# Editing a minibinder against a YokE-like PH domain-containing protein

## The target surface

The binder covers a patch of β-strands and adjoining loops on a YokE-like PH domain-containing protein from Loigolactobacillus bifermentans. The patch mixes aromatic and charged side chains with accessible backbone groups, and the 78-residue binder meets it with helices 3 and 4.

Target sequence: MLEPVSHGSIWDEVIEMNTYLEIIENQQAQFCYTNLYFTADSLQLTYTAGKQSTRRDTLDLTQIKQGIQDEFLGATRISFHYGDREYVFFSQGNGIIEYLTDHLGDQLVKIARTENAS

Starting binder sequence: SRRRRELVREIEEAFRRFPQRIQNEYRDLLRELRRAVEEDDDDRIYDTINRILRRIREEGDPDLQRIFELLFELLAQL

Predicted complex (target, then binder):
């Protein structure tokens, strides 16, 4: 007998966000604006990438690899690999970094660019 | 569409504060972006924004952060 894997009501808070996204595939970057939210086992991304076609990526959290938190253009960036793609998120002062670290924390390696030479 | 044109103007103004080398590097792309916005050609707007963002990504200059953000705001208008 399988134990229940779903806990509580489906209406437990699903917090979604909208943010900037870069997807790198075959060494080509594509930049877009995405809606995202987490389920118990996935990250859901809905975005438009050229030709006005809407795309939805469902990322199995167990298959997210090489998560990194670093800096880009003076702001925090979070990236990870999934299959043949790299997904990159940028700080906007809207809580996206905290949101991502709350759900991906154990999978992210923080790389500090401390250059405060004295 | 008025917001799109406002964003293009802000992007152009932001670039004018950079050294001439930077202005020359992006001039043709900015002209293409303005034309795409004037024509309401979403595919060209998307493609041109992406080309500019890729170049900013390669440059890695923190002074370009404001322009980077403005370009994403324009993407959000699509």
């Amino acid at each position: 007998m399988l134990e229940p894997v779903s806990h509580g009501s489906i209406w437990d808070e699903v917090i979604e966000m909208n943010t900037y996204l870069e997807i790198i595939e075959n060494q080509q970057a594509q930049f877009c604006y995405t809606n995202l939210y987490f389920t118990a086992d996935s990250l859901q991304l809905t975005y438009t990438a050229g030709k006005q076609s809407t795309r939805r990526d469902t990322l199995d959290l167990t298959q997210i690899k090489q998560g990194i938190q670093d800096e880009f253009l003076g702001a925090t960036r979070i990236s990870f690999h999934y299959g043949d793609r790299e997904y990159v998120f940028f700080s906007q002062g809207n809580g996206i970094i905290e949101y991502l670290t709350d759900h991906l924390g154990d999978q992210l390696v923080k790389i500090a660019r401390t250059e405060n030479a004295s | 569409s008025r917001r799109r044109r406002e964003l293009v103007r802000e992007i152009e103004e932001a670039f004018r504060r950079f050294p001439q080398r930077i202005q020359n590097e992006y001039r043709d792309l900015l002209r293409e972006l303005r034309r795409a916005v004037e024509e309401d050609d979403d595919d060209r707007i998307y493609d041109t924004i992406n080309r500019i963002l890729r170049r900013i990504r390669e440059e890695g200059d923190p002074d370009l952060q404001r322009i980077f953000e403005l370009l994403f705001e324009l993407l959000a208008q699509l």

All structures and binding changes described here are computed predictions, with no laboratory measurement behind them. Each variant is made from the best design so far and compared with it.

## Helix 1 and the central aromatic patch

E12R reverses the charge of binder Glu12, a helix 1 residue with no consistent target contact. The modelled interaction is essentially unchanged, and the edit is not kept. Arg12 also stays clear of the target, which probably explains the indifference, although binder Tyr46 picks up packing against target Gln30.

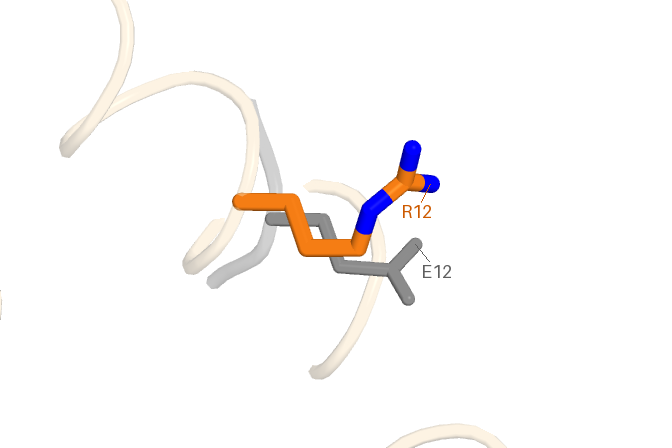
E12R is shown with the old side chain gray and the new one orange; target residues, blue in other close-ups, are too distant to appear. Here and below, any dashes link polar atoms that lie close in one sampled model; the discussion ignores those that don't recur across predictions.

F72N+L75A changes binder Phe72, which lies against target Tyr20, Phe31 and Phe90, and binder Leu75, which rests on target Phe31 and Cys32. The variant comes out far behind in the prediction and cannot be placed reliably on the target. Lost nonpolar cover over the aromatic patch is a likely cause, though the edits are not separated.

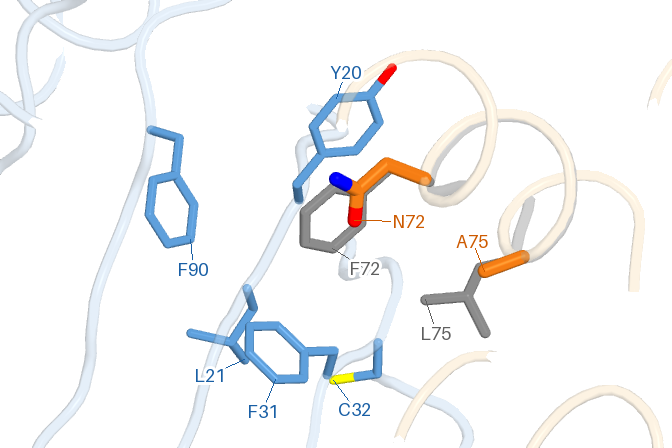
F72N+L75A is laid onto the earlier design's pose, beside target Tyr20, Phe31, Cys32 and Phe90.

In N50F+P62E, the replaced Asn50 packs against target Phe31 and hydrogen-bonds to its backbone, while Pro62 contacts target Leu73. The modelled interaction gets much weaker, with no dependable binding arrangement. A phenylalanine side chain cannot supply that hydrogen bond, but losing the proline may also matter.

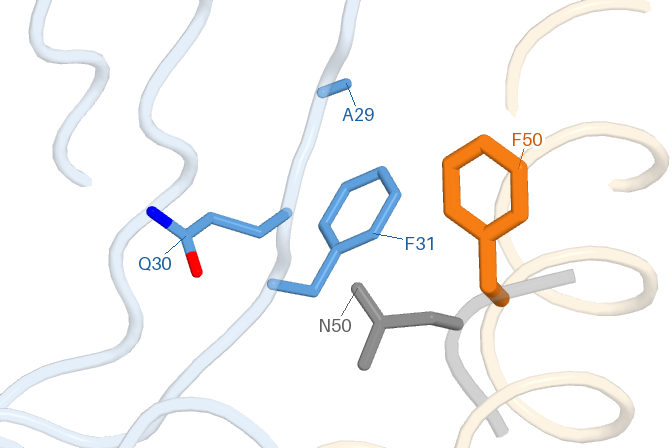
N50F is shown with target Ala29, Gln30 and Phe31.

L53E+P62S alters binder Leu53, which sits against target Phe31, and Pro62, the neighbour of target Leu73. This pair falls far behind in the prediction, and its placement is uncertain. Burying a carboxylate against an aromatic ring is plausibly costly, although the proline is again lost too.

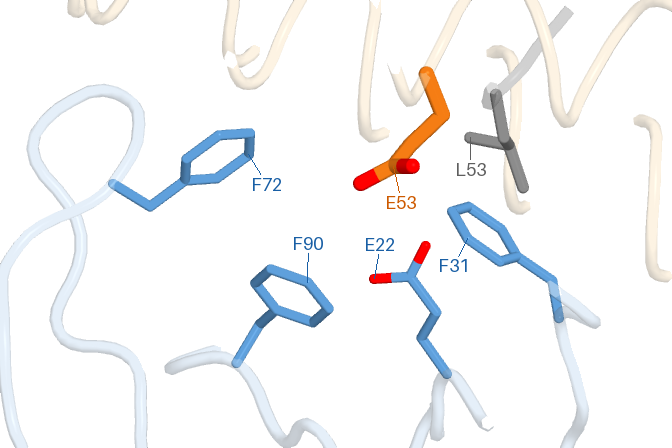
L53E appears with target Glu22, Phe31, Phe72 and Phe90.

Y46E+F68L replaces two binder rings. Tyr46 hydrogen-bonds to target Gln30 and the Phe31 backbone and lies over Ala49 and Gly50, while Phe68 nestles among target Phe31, Phe72, Leu73 and Phe90. The modelled interaction gets weaker. Glu46 keeps the Gln30 and Ala49 contacts but bonds to the backbone of Gly50 instead of Phe31, and Leu68 packs only against target Tyr20. Binder Phe72 also trades target Phe90 for Cys32, suggesting a looser fit over the patch.

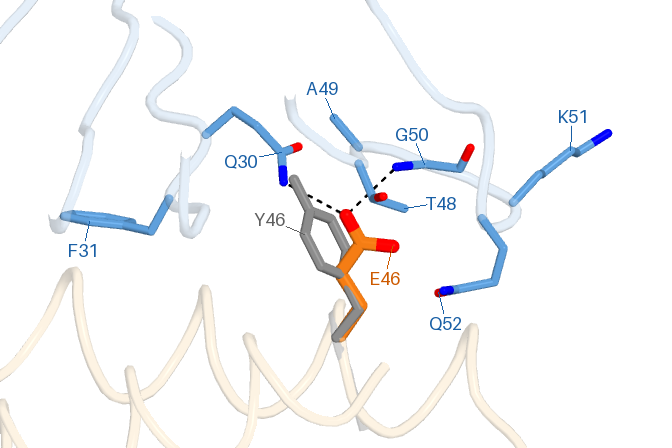
Y46E is shown with target Gln30, Phe31, Ala49 and Gly50.

I56L+F72N edits binder Ile56, which grazes target Leu73, and binder Phe72, which contacts target Tyr20, Phe31 and Phe90. The prediction puts it far behind. Leu56 remains marginal, whereas Asn72 retains only Tyr20. The missing ring is the likelier cause, though this pair does not isolate it.

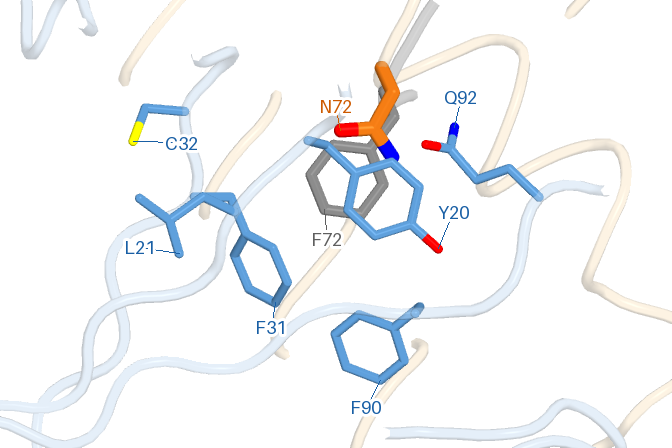
F72N is shown with target Tyr20, Phe31, Cys32 and Phe90.

## Around target Glu22 and Tyr20

R57L replaces binder Arg57, which forms a salt bridge with target Glu22 and leans on target Phe72. With this edit alone, the modelled interaction gets much weaker, and no trustworthy pose emerges. Leucine is shorter and uncharged, so loss of the salt bridge is the probable reason.

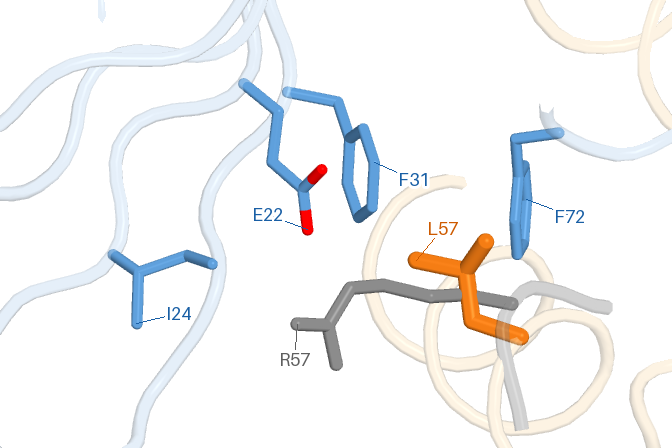
R57L appears beside target Glu22, Ile24, Phe31 and Phe72.

Y46W+R57L combines the same edit opposite target Glu22 with a change at binder Tyr46, the hydrogen-bond partner of target Gln30 and Phe31. It also comes out far behind in the prediction, without a reliable docking position. Tryptophan lacks tyrosine's hydroxyl, but R57L is damaging enough by itself to hide any effect of that.

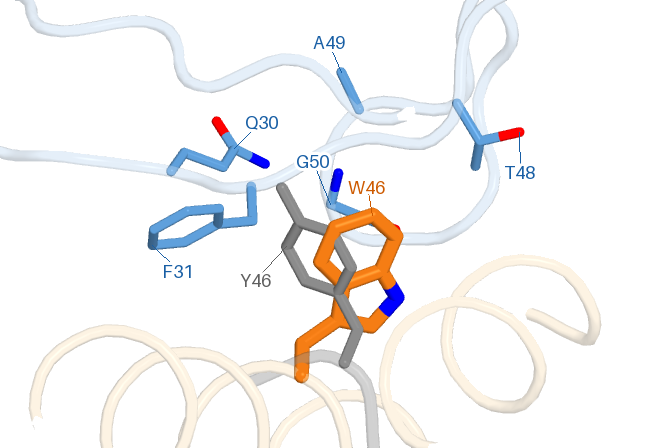
Y46W is shown with target Gln30, Phe31, Ala49 and Gly50.

F72I puts a branched aliphatic side chain where binder Phe72 meets target Tyr20, Phe31 and Phe90. The result is a much weaker modelled interaction. Ile72 reaches only Tyr20. Binder Phe68 and Leu75 also gain contact with that tyrosine, while Phe68 loses target Phe31 and Phe72. Hydrophobicity alone seems insufficient here, and the site probably needs the reach and flat face of a ring.

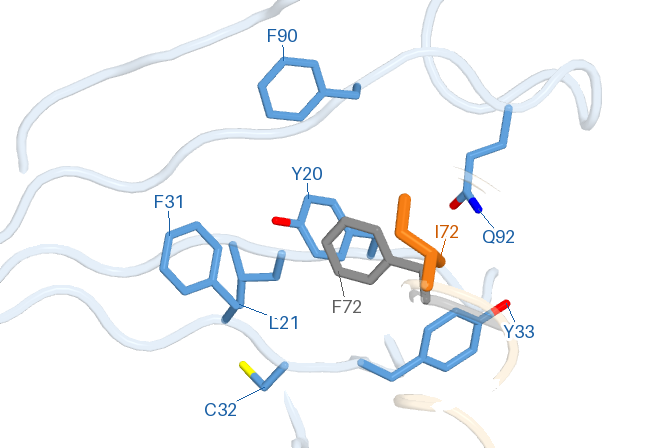
F72I appears among target Tyr20, Phe31, Cys32 and Phe90.

E69M, still made from the starting design, changes binder Glu69, a helix 4 residue that only brushes target Tyr20. It comes out ahead in the prediction and becomes the best design so far. Met69 packs against Tyr20, although binder Asp43 loses its hydrogen bond to the target Lys51 backbone. A flexible nonpolar side chain likely suits the tyrosine ring better than a carboxylate does.

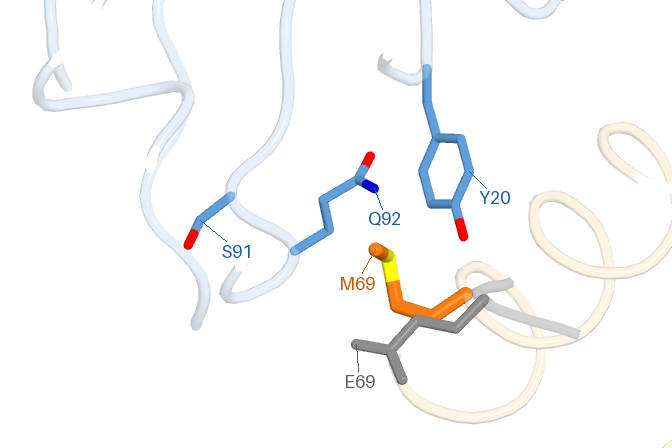
E69M is shown with target Tyr20, Ser91 and Gln92.

R57K+E73Q edits binder Arg57, which contacts target Glu22 and Phe72, and binder Glu73, at the fringe of target Tyr20. The modelled interaction gets stronger, and both edits are carried forward with E69M. Lys57 preserves the salt bridge and packing, Gln73 stays peripheral, and binder Asp43 regains its bond to target Lys51. The contacts do not reveal which edit is responsible.

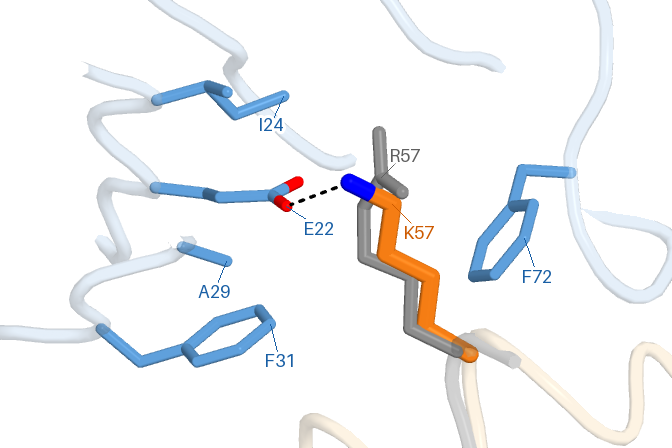
R57K appears with target Glu22, Ile24, Phe31 and Phe72.

K57R+L75I returns arginine to the position paired with target Glu22 and changes binder Leu75, which rests on target Phe31 and Cys32. The prediction is about level, so neither edit is kept. Arg57 makes the salt bridge, and Ile75 touches the same residues as leucine. Either positive side chain appears workable at position 57, unless the two edits offset each other.

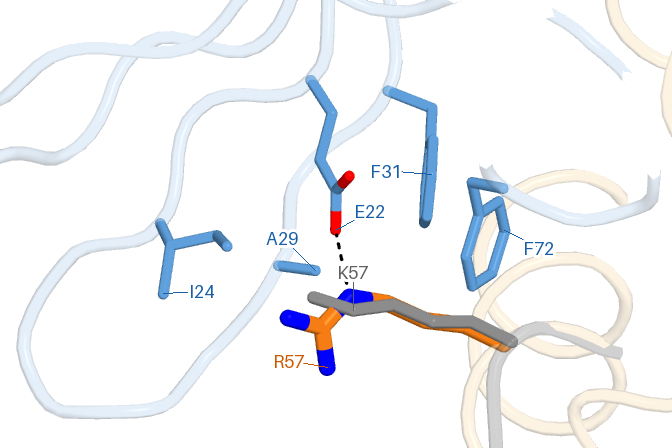
K57R is shown with target Glu22, Ile24, Phe31 and Phe72.

## The target's Phe31 strand and Leu73 loop

N50R+E59D changes binder Asn50, which bonds to the target Phe31 backbone, and Glu59, which has no persistent target contact. The modelled interaction becomes much weaker. Arg50 still lies against Phe31, but the hydrogen bond is gone. Binder Asp43 and Arg54 lose their bonds to the target backbone and Tyr46 leaves target Gly50, while Ile56 gains packing on target Leu73. The longer arginine probably disturbs how helix 3 is seated.

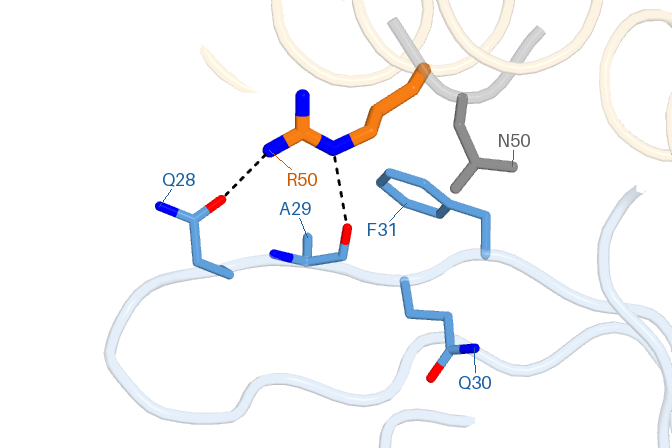
N50R appears beside target Gln28, Ala29, Gln30 and Phe31.

D40G+Q65G places glycine at binder Asp40, a loop residue without a regular target partner, and at Gln65, which lies against target Leu73. The variant comes out ahead in the prediction, and both edits are retained. Gly65 hardly reaches Leu73, and binder Pro62 loses its packing there too, so the contacts do not explain the gain.

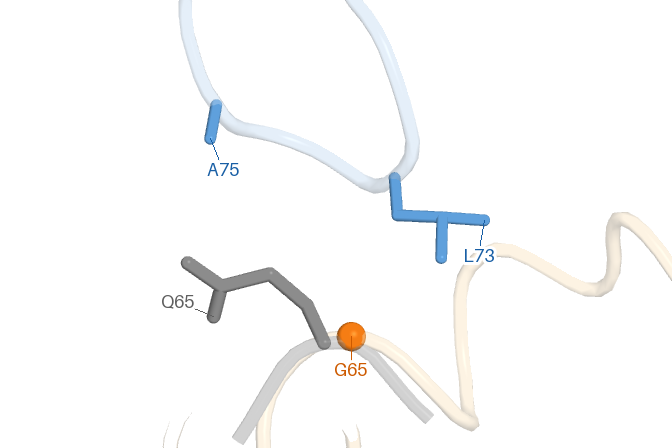
Q65G is shown with target Leu73 and Ala75.

F68L+L75S replaces binder Phe68, set among target Phe31, Phe72, Leu73 and Phe90, and binder Leu75, which covers target Phe31 and Cys32. It lands far behind in the prediction. Leu68 merely skims target Phe72 and Leu73, and Ser75 has no lasting contact. Together, the smaller side chains likely leave too much of the nonpolar patch uncovered.

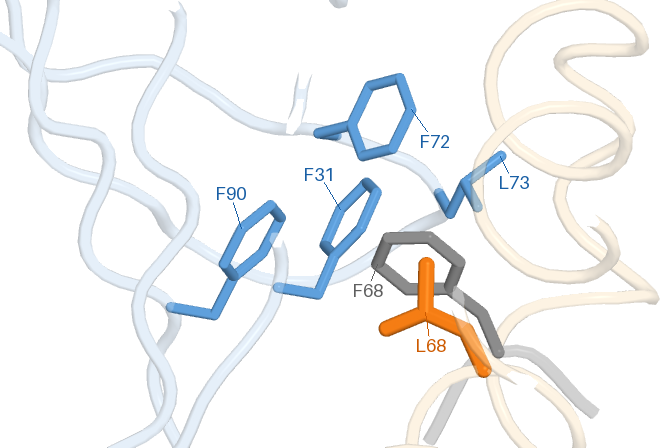
F68L appears with target Phe31, Phe72, Leu73 and Phe90.

N50S+R54Y edits binder Asn50 and Arg54, which hydrogen-bond to the backbone of target Phe31 and Ala29, respectively. The modelled interaction gets weaker. Ser50 scarcely meets Phe31, Tyr54 packs against Phe31 instead of Ala29, and binder Tyr46 loses its hold on target Gln30. The new ring contact apparently cannot compensate for the lost hydrogen bonds along the strand.

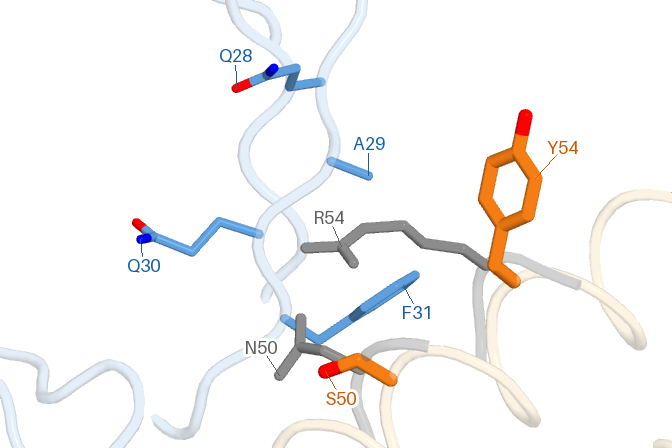
N50S+R54Y is shown with target Gln28, Ala29, Gln30 and Phe31.

## The interface as a whole

The best design overall carries D40G+R57K+Q65G+E69M+E73Q. It comes out far ahead of the starting design in the prediction, and its interface is modelled with confidence.

Final binder sequence: SRRRRELVREIEEAFRRFPQRIQNEYRDLLRELRRAVEEGDDDRIYDTINRILRRIKEEGDPDLGRIFMLLFQLLAQL

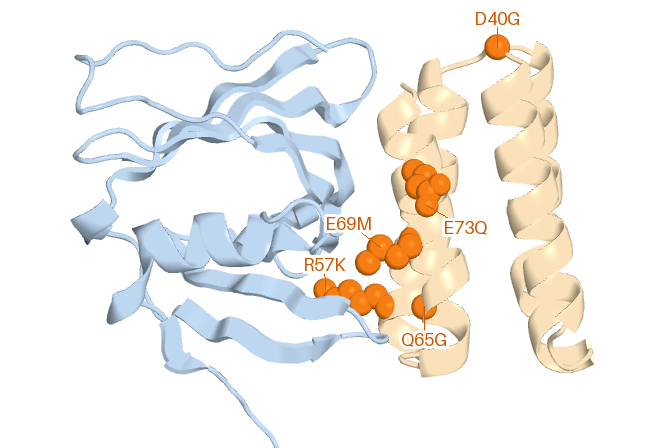
The final complex is shown with the target pale blue, the binder pale orange and side chains that differ from the start as orange spheres.

The predictions favor a binder that surrounds target Phe31 and its aromatic neighbours with nonpolar side chains. That means phenylalanine at binder position 72 and, on the evidence of paired edits, phenylalanine at 68, leucine at 53, and leucine or isoleucine at 75. Methionine at 69 adds packing against target Tyr20.

Along helix 3, they favor hydrogen bonds from binder Tyr46, Asn50 and Arg54 to the target strand from Ala29 to Phe31, plus lysine or arginine at 57 opposite target Glu22. In the final model, binder Asp42 also forms a salt bridge with target Lys51, and Asp43 bonds to target Gln52 and the Lys51 backbone, though neither aspartate is tested by an edit.

The changes to avoid, according to the predictions, are smaller or polar side chains over the aromatic patch, loss of the positive charge at 57, and replacements that give up hydrogen bonds to the backbone of the Phe31 strand.